Reading swaps in a minibinder against an SsgA family regulator

The target is an SsgA family sporulation/cell division regulator from Streptomyces.

Target sequence: MSTPVDATFCYDVDDPFVVRAEFRPMHDSSVTWDLGRDLLDSGTKDTAGAGEVRVWPLLADRGDNSVFLRIGPPRASALFEIDLSGLRAWLRRTYLHVPRGSEADRIDWGALARRLLTDS

Starting binder, the first baseline: MSRREEARELLERDREFLREHFRRGGIEEVSFEGDTLVIRLPDFEVRYDDERLEAVLRILLDALMMVNSEGYARPRPPQ

Co-folded model of the target and the binder:
Amino acid sequence: MSTPVDATFCYDVDDPFVVRAEFRPMHDSSVTWDLGRDLLDSGTKDTAGAGEVRVWPLLADRGDNSVFLRIGPPRASALFEIDLSGLRAWLRRTYLHVPRGSEADRIDWGALARRLLTDS
Amino acid sequence: MSRREEARELLERDREFLREHFRRGGIEEVSFEGDTLVIRLPDFEVRYDDERLEAVLRILLDALMMVNSEGYARPRPPQ
């Protein structure tokens, strides 16, 4: 069963591989996930998943298309419904800002290297 | 699956991509020799096979999994 909770997607060009998804099942509470940007993009086209997350499109007979997002463990998952064309348009804007394949150019690999070697 | 096994799999799967980009940070290679994680630099190497291994694997896996954007999903802790 899909839930009528509000969902907010945010993209930070300094965190180029992920989309932050905030879900608000209650007025004063939220649950936040980092979802791969490519995971969401793939889920607009065909079933995609990672761990406790599944994303897939549903093409309705009347052209009112959706993307479903299931999050959580098998016995405590939540199902969300998102407008397909809206999500696609939003993702397209993120790919205009940071094209696919250019994400690694925004990573500070020197800082990562220092973290991997700090205790040495 | 252990962090070691997971890191080994991702390092092999994305081998050319990771080699290119680690080198931008000064690391020539990240690999396993048996159960030892080896990080090679131009003039020396660092080997992790003790209690430090799990902490380094956590840092490494965060990077390796994030660059695999098609397979990445993580909950964020509440603020």

Everything here is computed, not measured: a structure prediction model supplies the poses, and its interface score, not an assay, decides whether a swap counts as a gain or a loss.

1. The binder's R76 sits in the loop at its C-terminal end. So if I introduce R76E, does predicted binding go down? Yes, it drops, and by a wide margin. In the baseline, R76 forms a salt bridge with the target's D34, rests against R20, T32 and D34, and pairs backbone to backbone with T32. E76 keeps the T32 pairing and gains a salt bridge with R20, but now sits near D34 with the same negative charge. Losing the attraction to D34 is a likely cost, though one salt bridge replaces another, so the contacts don't fully explain so large a fall. The baseline stays as it was.

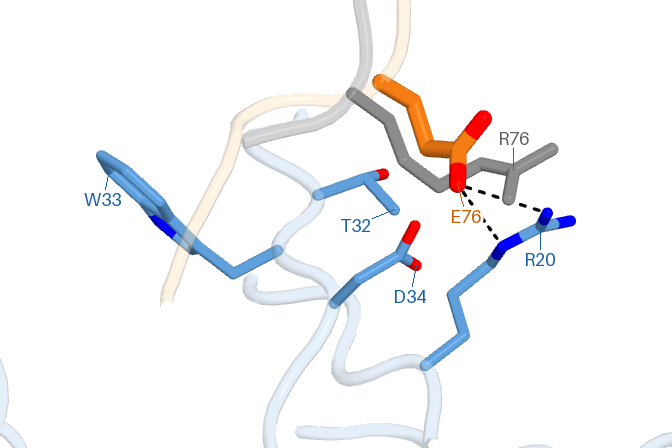
Close-up of R76E with target residues R20, T32, W33 and D34; the old side chain is gray, the new one orange and the target's residues blue. Only one of the repeated predictions is pictured each time, with dashes for its possible hydrogen bonds; the description keeps to bonds found in a majority of the models.

2. For predicted binding to the target, is the I59E plus P75M variant an upgrade or a downgrade? A downgrade, and a large one. I59, on the binder's second helix, lies against the target's R115 and L116; E59 keeps only R115, now through a salt bridge. P75, on the last strand, covers W33, and M75 covers W33 and V31. The likely trouble is a charged side chain where a greasy one met L116, but the two swaps arrive together, so neither can be blamed alone. The baseline is unchanged.

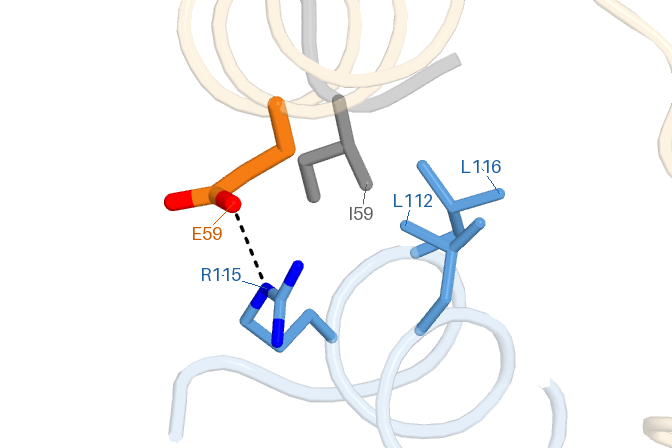
Close-up of I59E with target residues L112, R115 and L116.

3. Predict the consequence of H21W together with R76Y for target engagement. Probably weaker engagement, a plain loss. H21, on the first helix, touches the target's A104 and W109, while W21 touches only W109, and the neighboring F22 loses its own hold on W109. At the other end, Y76 still meets R20 and T32 but has no charge to offer D34, so the salt bridge goes. That missing charge is a plausible part of the loss, though the pair can't be separated. The next mutant again starts from the original design.

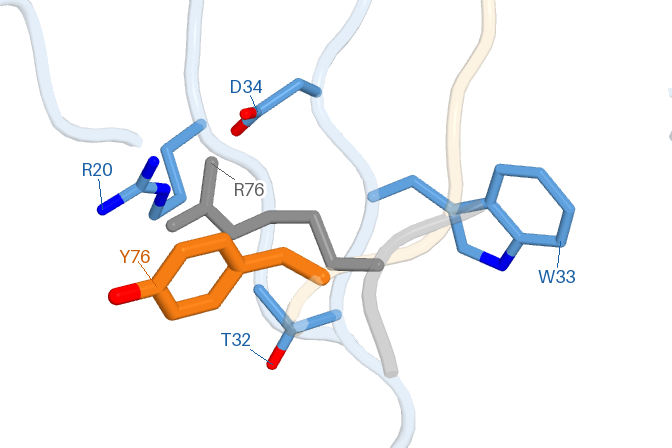
Close-up of R76Y with target residues R20, T32, W33 and D34.

4. I would appreciate it if you could let me know whether the H21L plus I59L substitution tends to improve or spoil predicted binding to the target. It tends to spoil it, badly. L21 keeps W109 but not A104, and L59 keeps R115 but not L116. Binder residues F17 and F22 also lose their contacts with A104 and W109. Leucine is as greasy as isoleucine but differently branched, so shape may matter at position 59; with two swaps at once, that remains a guess. The baseline holds.

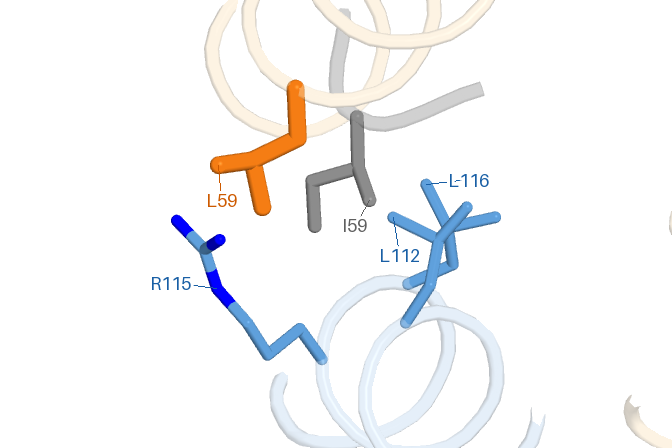
Close-up of I59L with target residues L112, R115 and L116.

5. Is predicted binding gained or reduced with F44R and V67I? Gained, by a clear step. F44, on the binder's third strand, has no steady contact with the target, and neither does R44. V67, near the end of the second helix, rests on the target's F17, and I67 does the same with a slightly larger greasy side chain. Nearby, M66 picks up V18. The extra bulk may help fill the space by F17, but F44R could contribute too. Both swaps are carried forward as the new baseline.

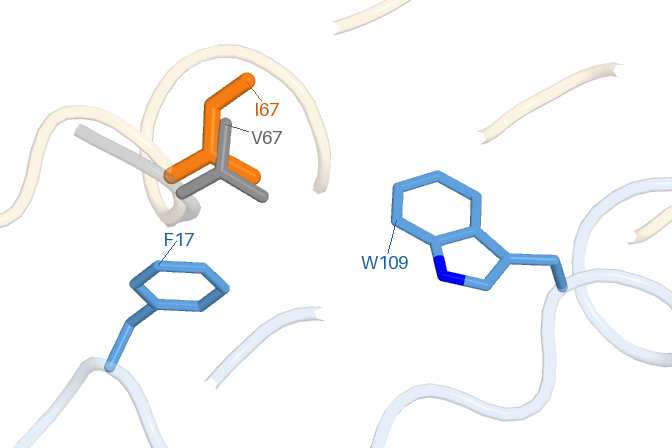
Close-up of V67I with target residues F17 and W109.

6. So if I introduce E20R and H21N on the first helix, does predicted binding go down? No, it goes up, again by a clear step. Position 20 has no steady target contact before or after. At position 21, histidine touches A104 and W109, while the smaller asparagine touches only W109. The listed contacts shrink as the prediction improves, so they don't explain the gain, and nothing here shows which swap matters. Both join the baseline.

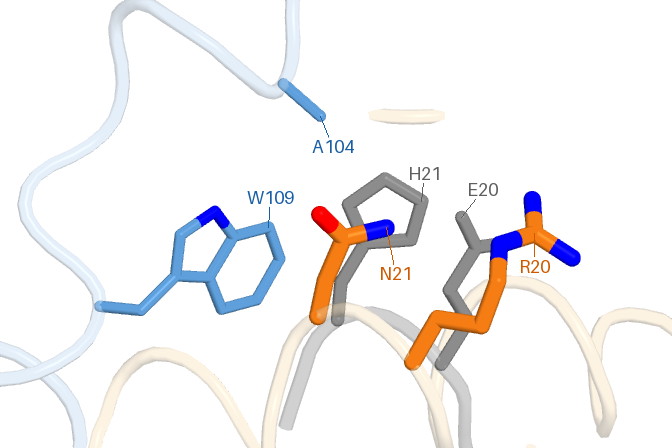
Close-up of H21N and E20R with target residues A104 and W109.

7. For predicted binding to the target, is the R74A plus R76D variant an upgrade or a downgrade? A downgrade, and a severe one. Along the last strand and the loop after it, R74 pairs backbone to backbone with the target's D34, and R76 does so with T32 while its side chain bridges to D34. In the mutant both pairings vanish, leaving only faint contact with V31 and T32. D76 also brings a negative charge to a place where arginine had been answering one, a likely part of the problem, though the swaps can't be told apart. The baseline keeps both arginines.

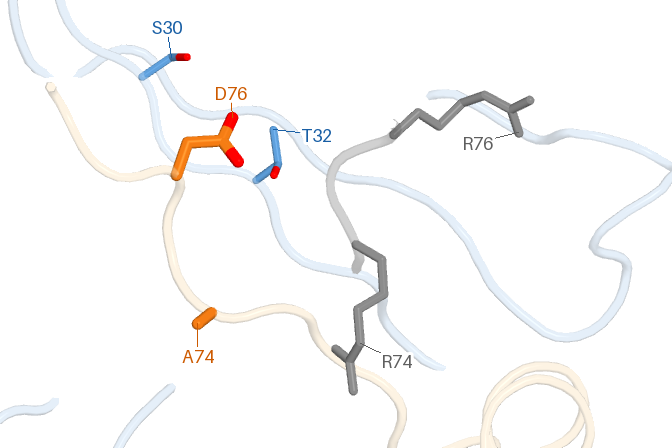
Close-up of R76D and R74A with target residues S30 and T32, the old binder laid onto the new pose.

8. Predict the consequence of A63F for target engagement. Probably stronger engagement, by a clear step. A63 sits on the second helix and reaches only the target's L112. F63 reaches L112, I107 and W109. Some of the hydrogen bonds from the S69 side chain to the target's backbone disappear, yet the prediction still improves. A large aromatic ring likely covers this greasy patch better than a single methyl group, and because this swap comes alone, the gain belongs to it. F63 enters the baseline.

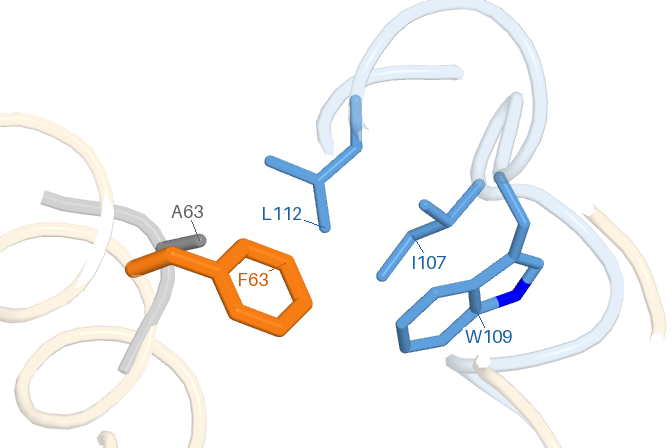
Close-up of A63F with target residues I107, W109 and L112.

9. I would appreciate it if you could let me know whether the Y72R plus A73Y substitution tends to improve or spoil predicted binding to the target. It tends to spoil it, heavily. Y72, on the last strand, lies on V18 and pairs backbone to backbone with G36; R72 only grazes D34, L35 and G36. A73 nestles against W33 and V53, and Y73 keeps both while adding I71 and a hydrogen bond to E52. Those additions don't rescue the mutant. Losing the aromatic ring over V18 may hurt, but the pair leaves the cause open. The baseline stands.

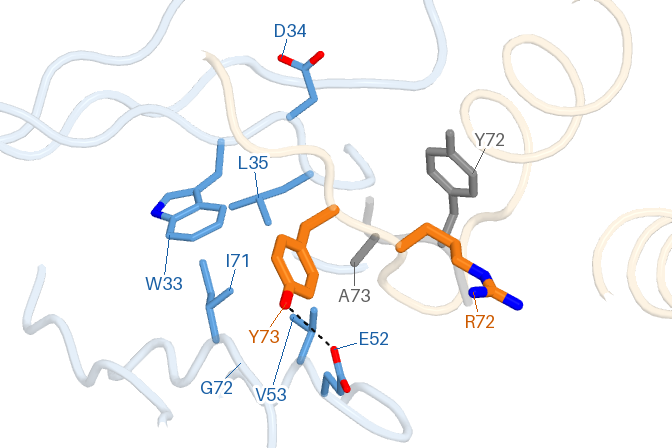
Close-up of A73Y and Y72R with target residues W33, D34, L35, E52, V53, I71 and G72.

10. Is predicted binding gained or reduced with A73K alone? Reduced, by a wide margin. The small alanine sits against the target's W33 and V53. K73 leaves both and lies against V18 and D34 instead, while M66 loses its contacts with F17 and V18 of the target. A long, charged side chain is probably a poor match for the greasy spot that alanine fills. With only one swap made, the loss is its own. Alanine stays in the baseline.

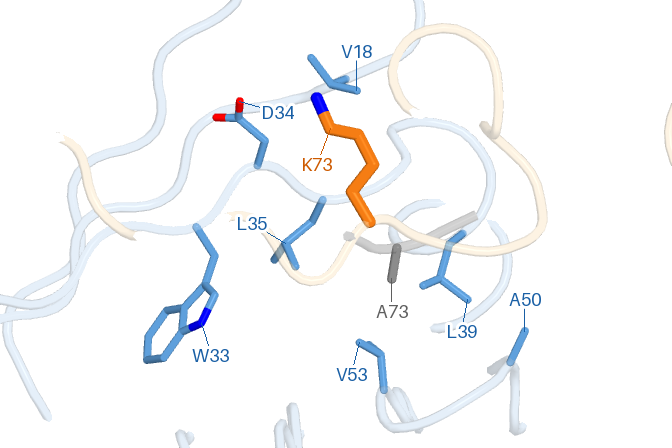
Close-up of A73K with target residues V18, W33, D34, L35, L39, A50 and V53.

11. So if I introduce N21L and G71Y, does predicted binding go down? Yes, it drops, and steeply. L21 touches W109 just as N21 does, and Y71, in the loop before the last strand, only brushes G49 and A50, where G71 brushed A50. The visible losses are elsewhere: the binder's F17 lets go of A104, F22 of W109 and V56 of L116. The swapped residues' own contacts hardly change, so they don't account for the result. The baseline keeps N21 and G71.

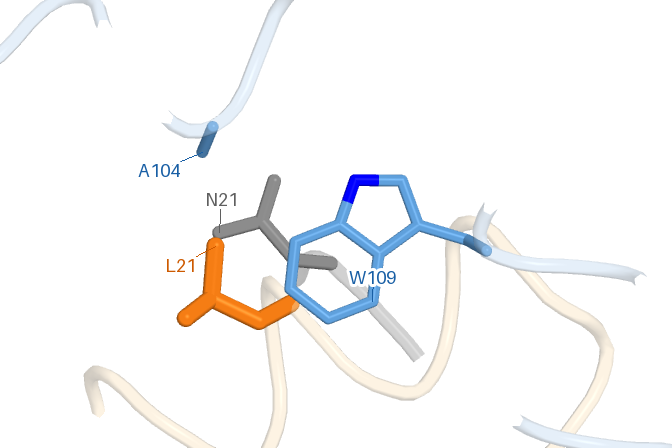
Close-up of N21L with target residues A104 and W109.

12. For predicted binding to the target, is the I27Y variant an upgrade or a downgrade? A downgrade, and a big one. I27, in the loop after the first helix, rests on the target's A113. Y27 keeps A113, adds L116, and gains hydrogen bonds to the backbone of L112 and A113. On paper that is a richer set of contacts. The one listed loss is R24's contact with W109, which seems too little to explain the fall; the bulkier ring may simply fit poorly. I27 remains in the baseline.

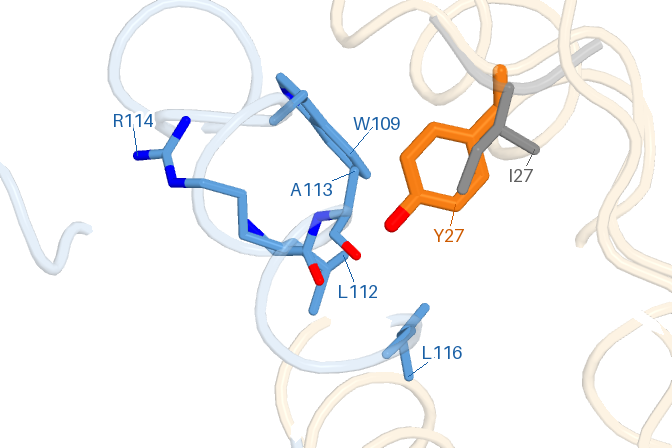
Close-up of I27Y with target residues W109, L112, A113, R114 and L116.

13. Predict the consequence of Y48L plus S69M for target engagement. Probably much weaker engagement. On the third strand, Y48 makes a hydrogen bond to the backbone of the target's L116, and L48 finds no steady contact at all. In the loop before the last strand, S69 hydrogen-bonds to D38 and pairs backbone to backbone with L39; M69 keeps only packing, against G36 and D38. Both swaps remove a polar group that was making hydrogen bonds, a likely cost, but not one that can be divided between them. The baseline is unchanged.

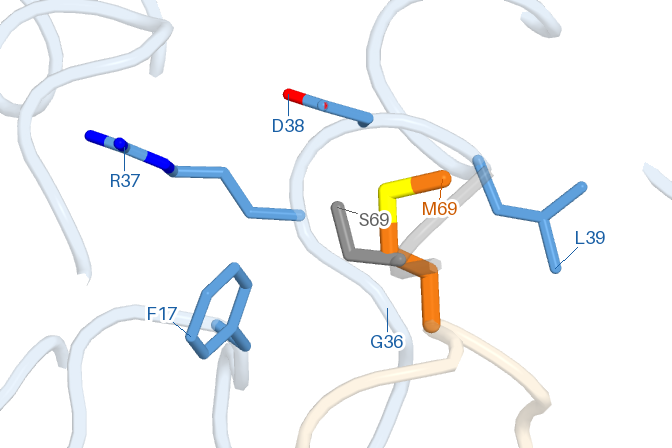
Close-up of S69M with target residues F17, G36, R37, D38 and L39.

14. I would appreciate it if you could let me know whether the I59T plus S69L substitution tends to improve or spoil predicted binding to the target. It tends to spoil it, by a large amount. T59 still touches R115 and L116, as I59 does. L69 retains contact with the target's F17 but loses G36, the hydrogen bonds to D38 and the backbone pairing with L39. M66 also drops F17 and V18. The lost hydrogen bonding at position 69 is the more visible change, though I59T may share the blame. The baseline carries on.

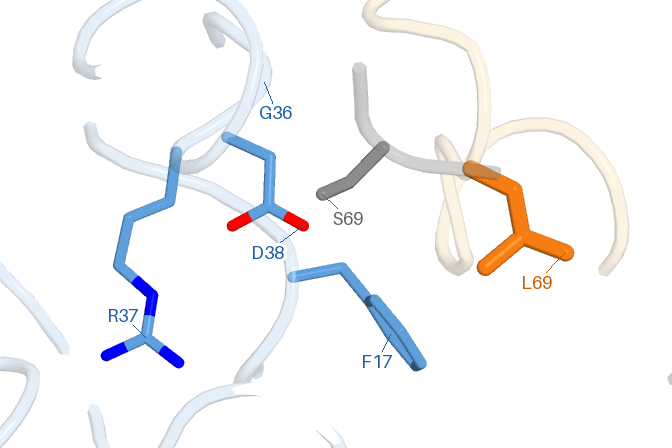
Close-up of S69L with target residues F17, G36, R37 and D38.

15. Is predicted binding gained or reduced with L60V and P75A? Reduced, and strongly. L60, on the second helix, barely reaches the target's L116, while V60 makes firmer contact with it. A75 still covers W33, as P75 does. The one listed loss is a hydrogen bond from S69 to the backbone of D38. Little in these contacts explains so large a fall, and the pair hides which swap is responsible. The baseline retains L60 and P75.

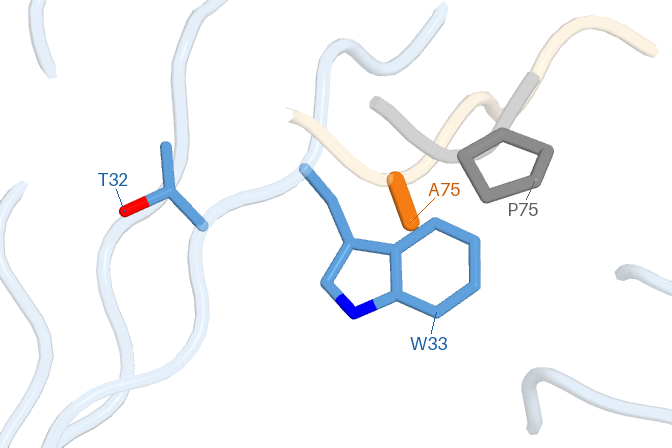
Close-up of P75A with target residues T32 and W33.

16. So if I introduce Y48S and Y72T, does predicted binding go down? Yes, it drops, and far. Y48 gives up its hydrogen bond to the backbone of L116, and Y72 gives up its packing on V18 and its backbone pairing with G36. For neither S48 nor T72 does the model settle on a trustworthy position. Two large aromatic side chains become small ones, which probably leaves both spots underfilled, but their shares can't be separated. Both tyrosines stay in the baseline.

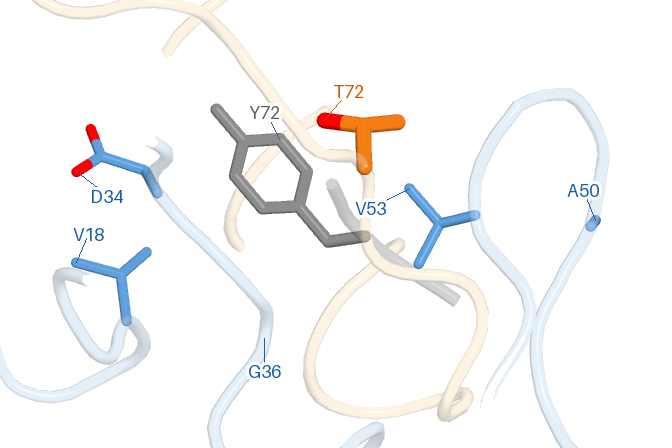
Close-up of Y72T with target residues V18, D34, G36, A50 and V53.

17. For predicted binding to the target, is the E70Y variant an upgrade or a downgrade? A downgrade, and a large one. E70, in the loop before the last strand, lies against the target's D38. Y70 turns to A48 and G49 instead, and the neighboring S69 loses its hydrogen bonds to D38 and its contact with F17. The bulky ring may disturb the loop that S69 depends on. This swap is tested alone, so the loss is its own, and E70 stays.

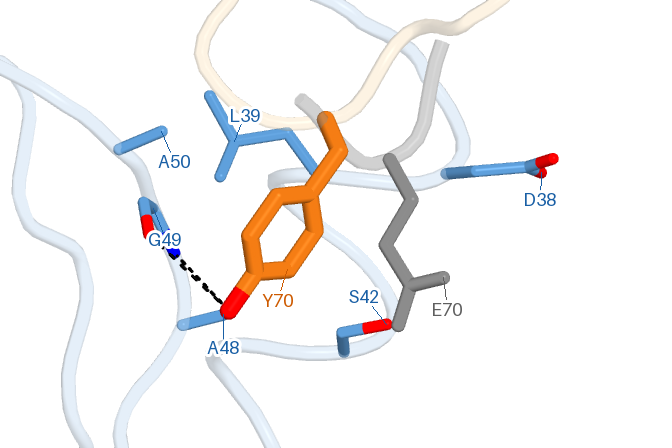
Close-up of E70Y with target residues D38, L39, S42, A48, G49 and A50.

The best design overall is therefore the A63F mutant, which also carries F44R, V67I, E20R and H21N. Its predicted binding is far stronger than the starting design's.

Final binder: MSRREEARELLERDREFLRRNFRRGGIEEVSFEGDTLVIRLPDREVRYDDERLEAVLRILLDFLMMINSEGYARPRPPQ

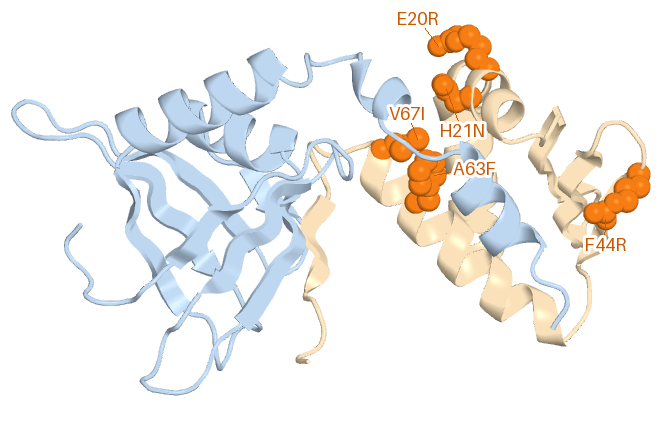
The whole final complex, with the target in pale blue, the binder in pale orange and the side chains that differ from the start as orange spheres.

What does this target want from a binder? The predictions favor a greasy second helix. Position 63 is the clearest case: a large aromatic side chain over I107, W109 and L112 beats alanine on its own. Isoleucine at 67, against the target's F17, came with a gain, though F44R came with it. Isoleucine at 59 is worth keeping, since glutamate, leucine and threonine all accompanied large losses, each beside another swap.

On the last strand, position 73 calls for something small and greasy by W33 and V53. Lysine alone fails there, and tyrosine fails in company. Tyrosine is favored at 72, and an arginine at 76 that can answer D34: glutamate fails alone, and tyrosine and aspartate fail in pairs. Serine at 69 and tyrosine at 48 appear useful for their hydrogen bonds, though that evidence comes only from pairs. E70 is best left alone.

On the first helix, asparagine at 21 came with a gain beside E20R, while tryptophan and leucine came with losses beside other swaps. In the loop that follows, isoleucine at 27 outperforms tyrosine.

The things to avoid are charge in greasy spots, negative charge beside D34, and bulk in the tight places at 27 and 70. Extra contacts are no guarantee either: I27Y gains several and still falls far, while H21N loses one in a mutant that improves.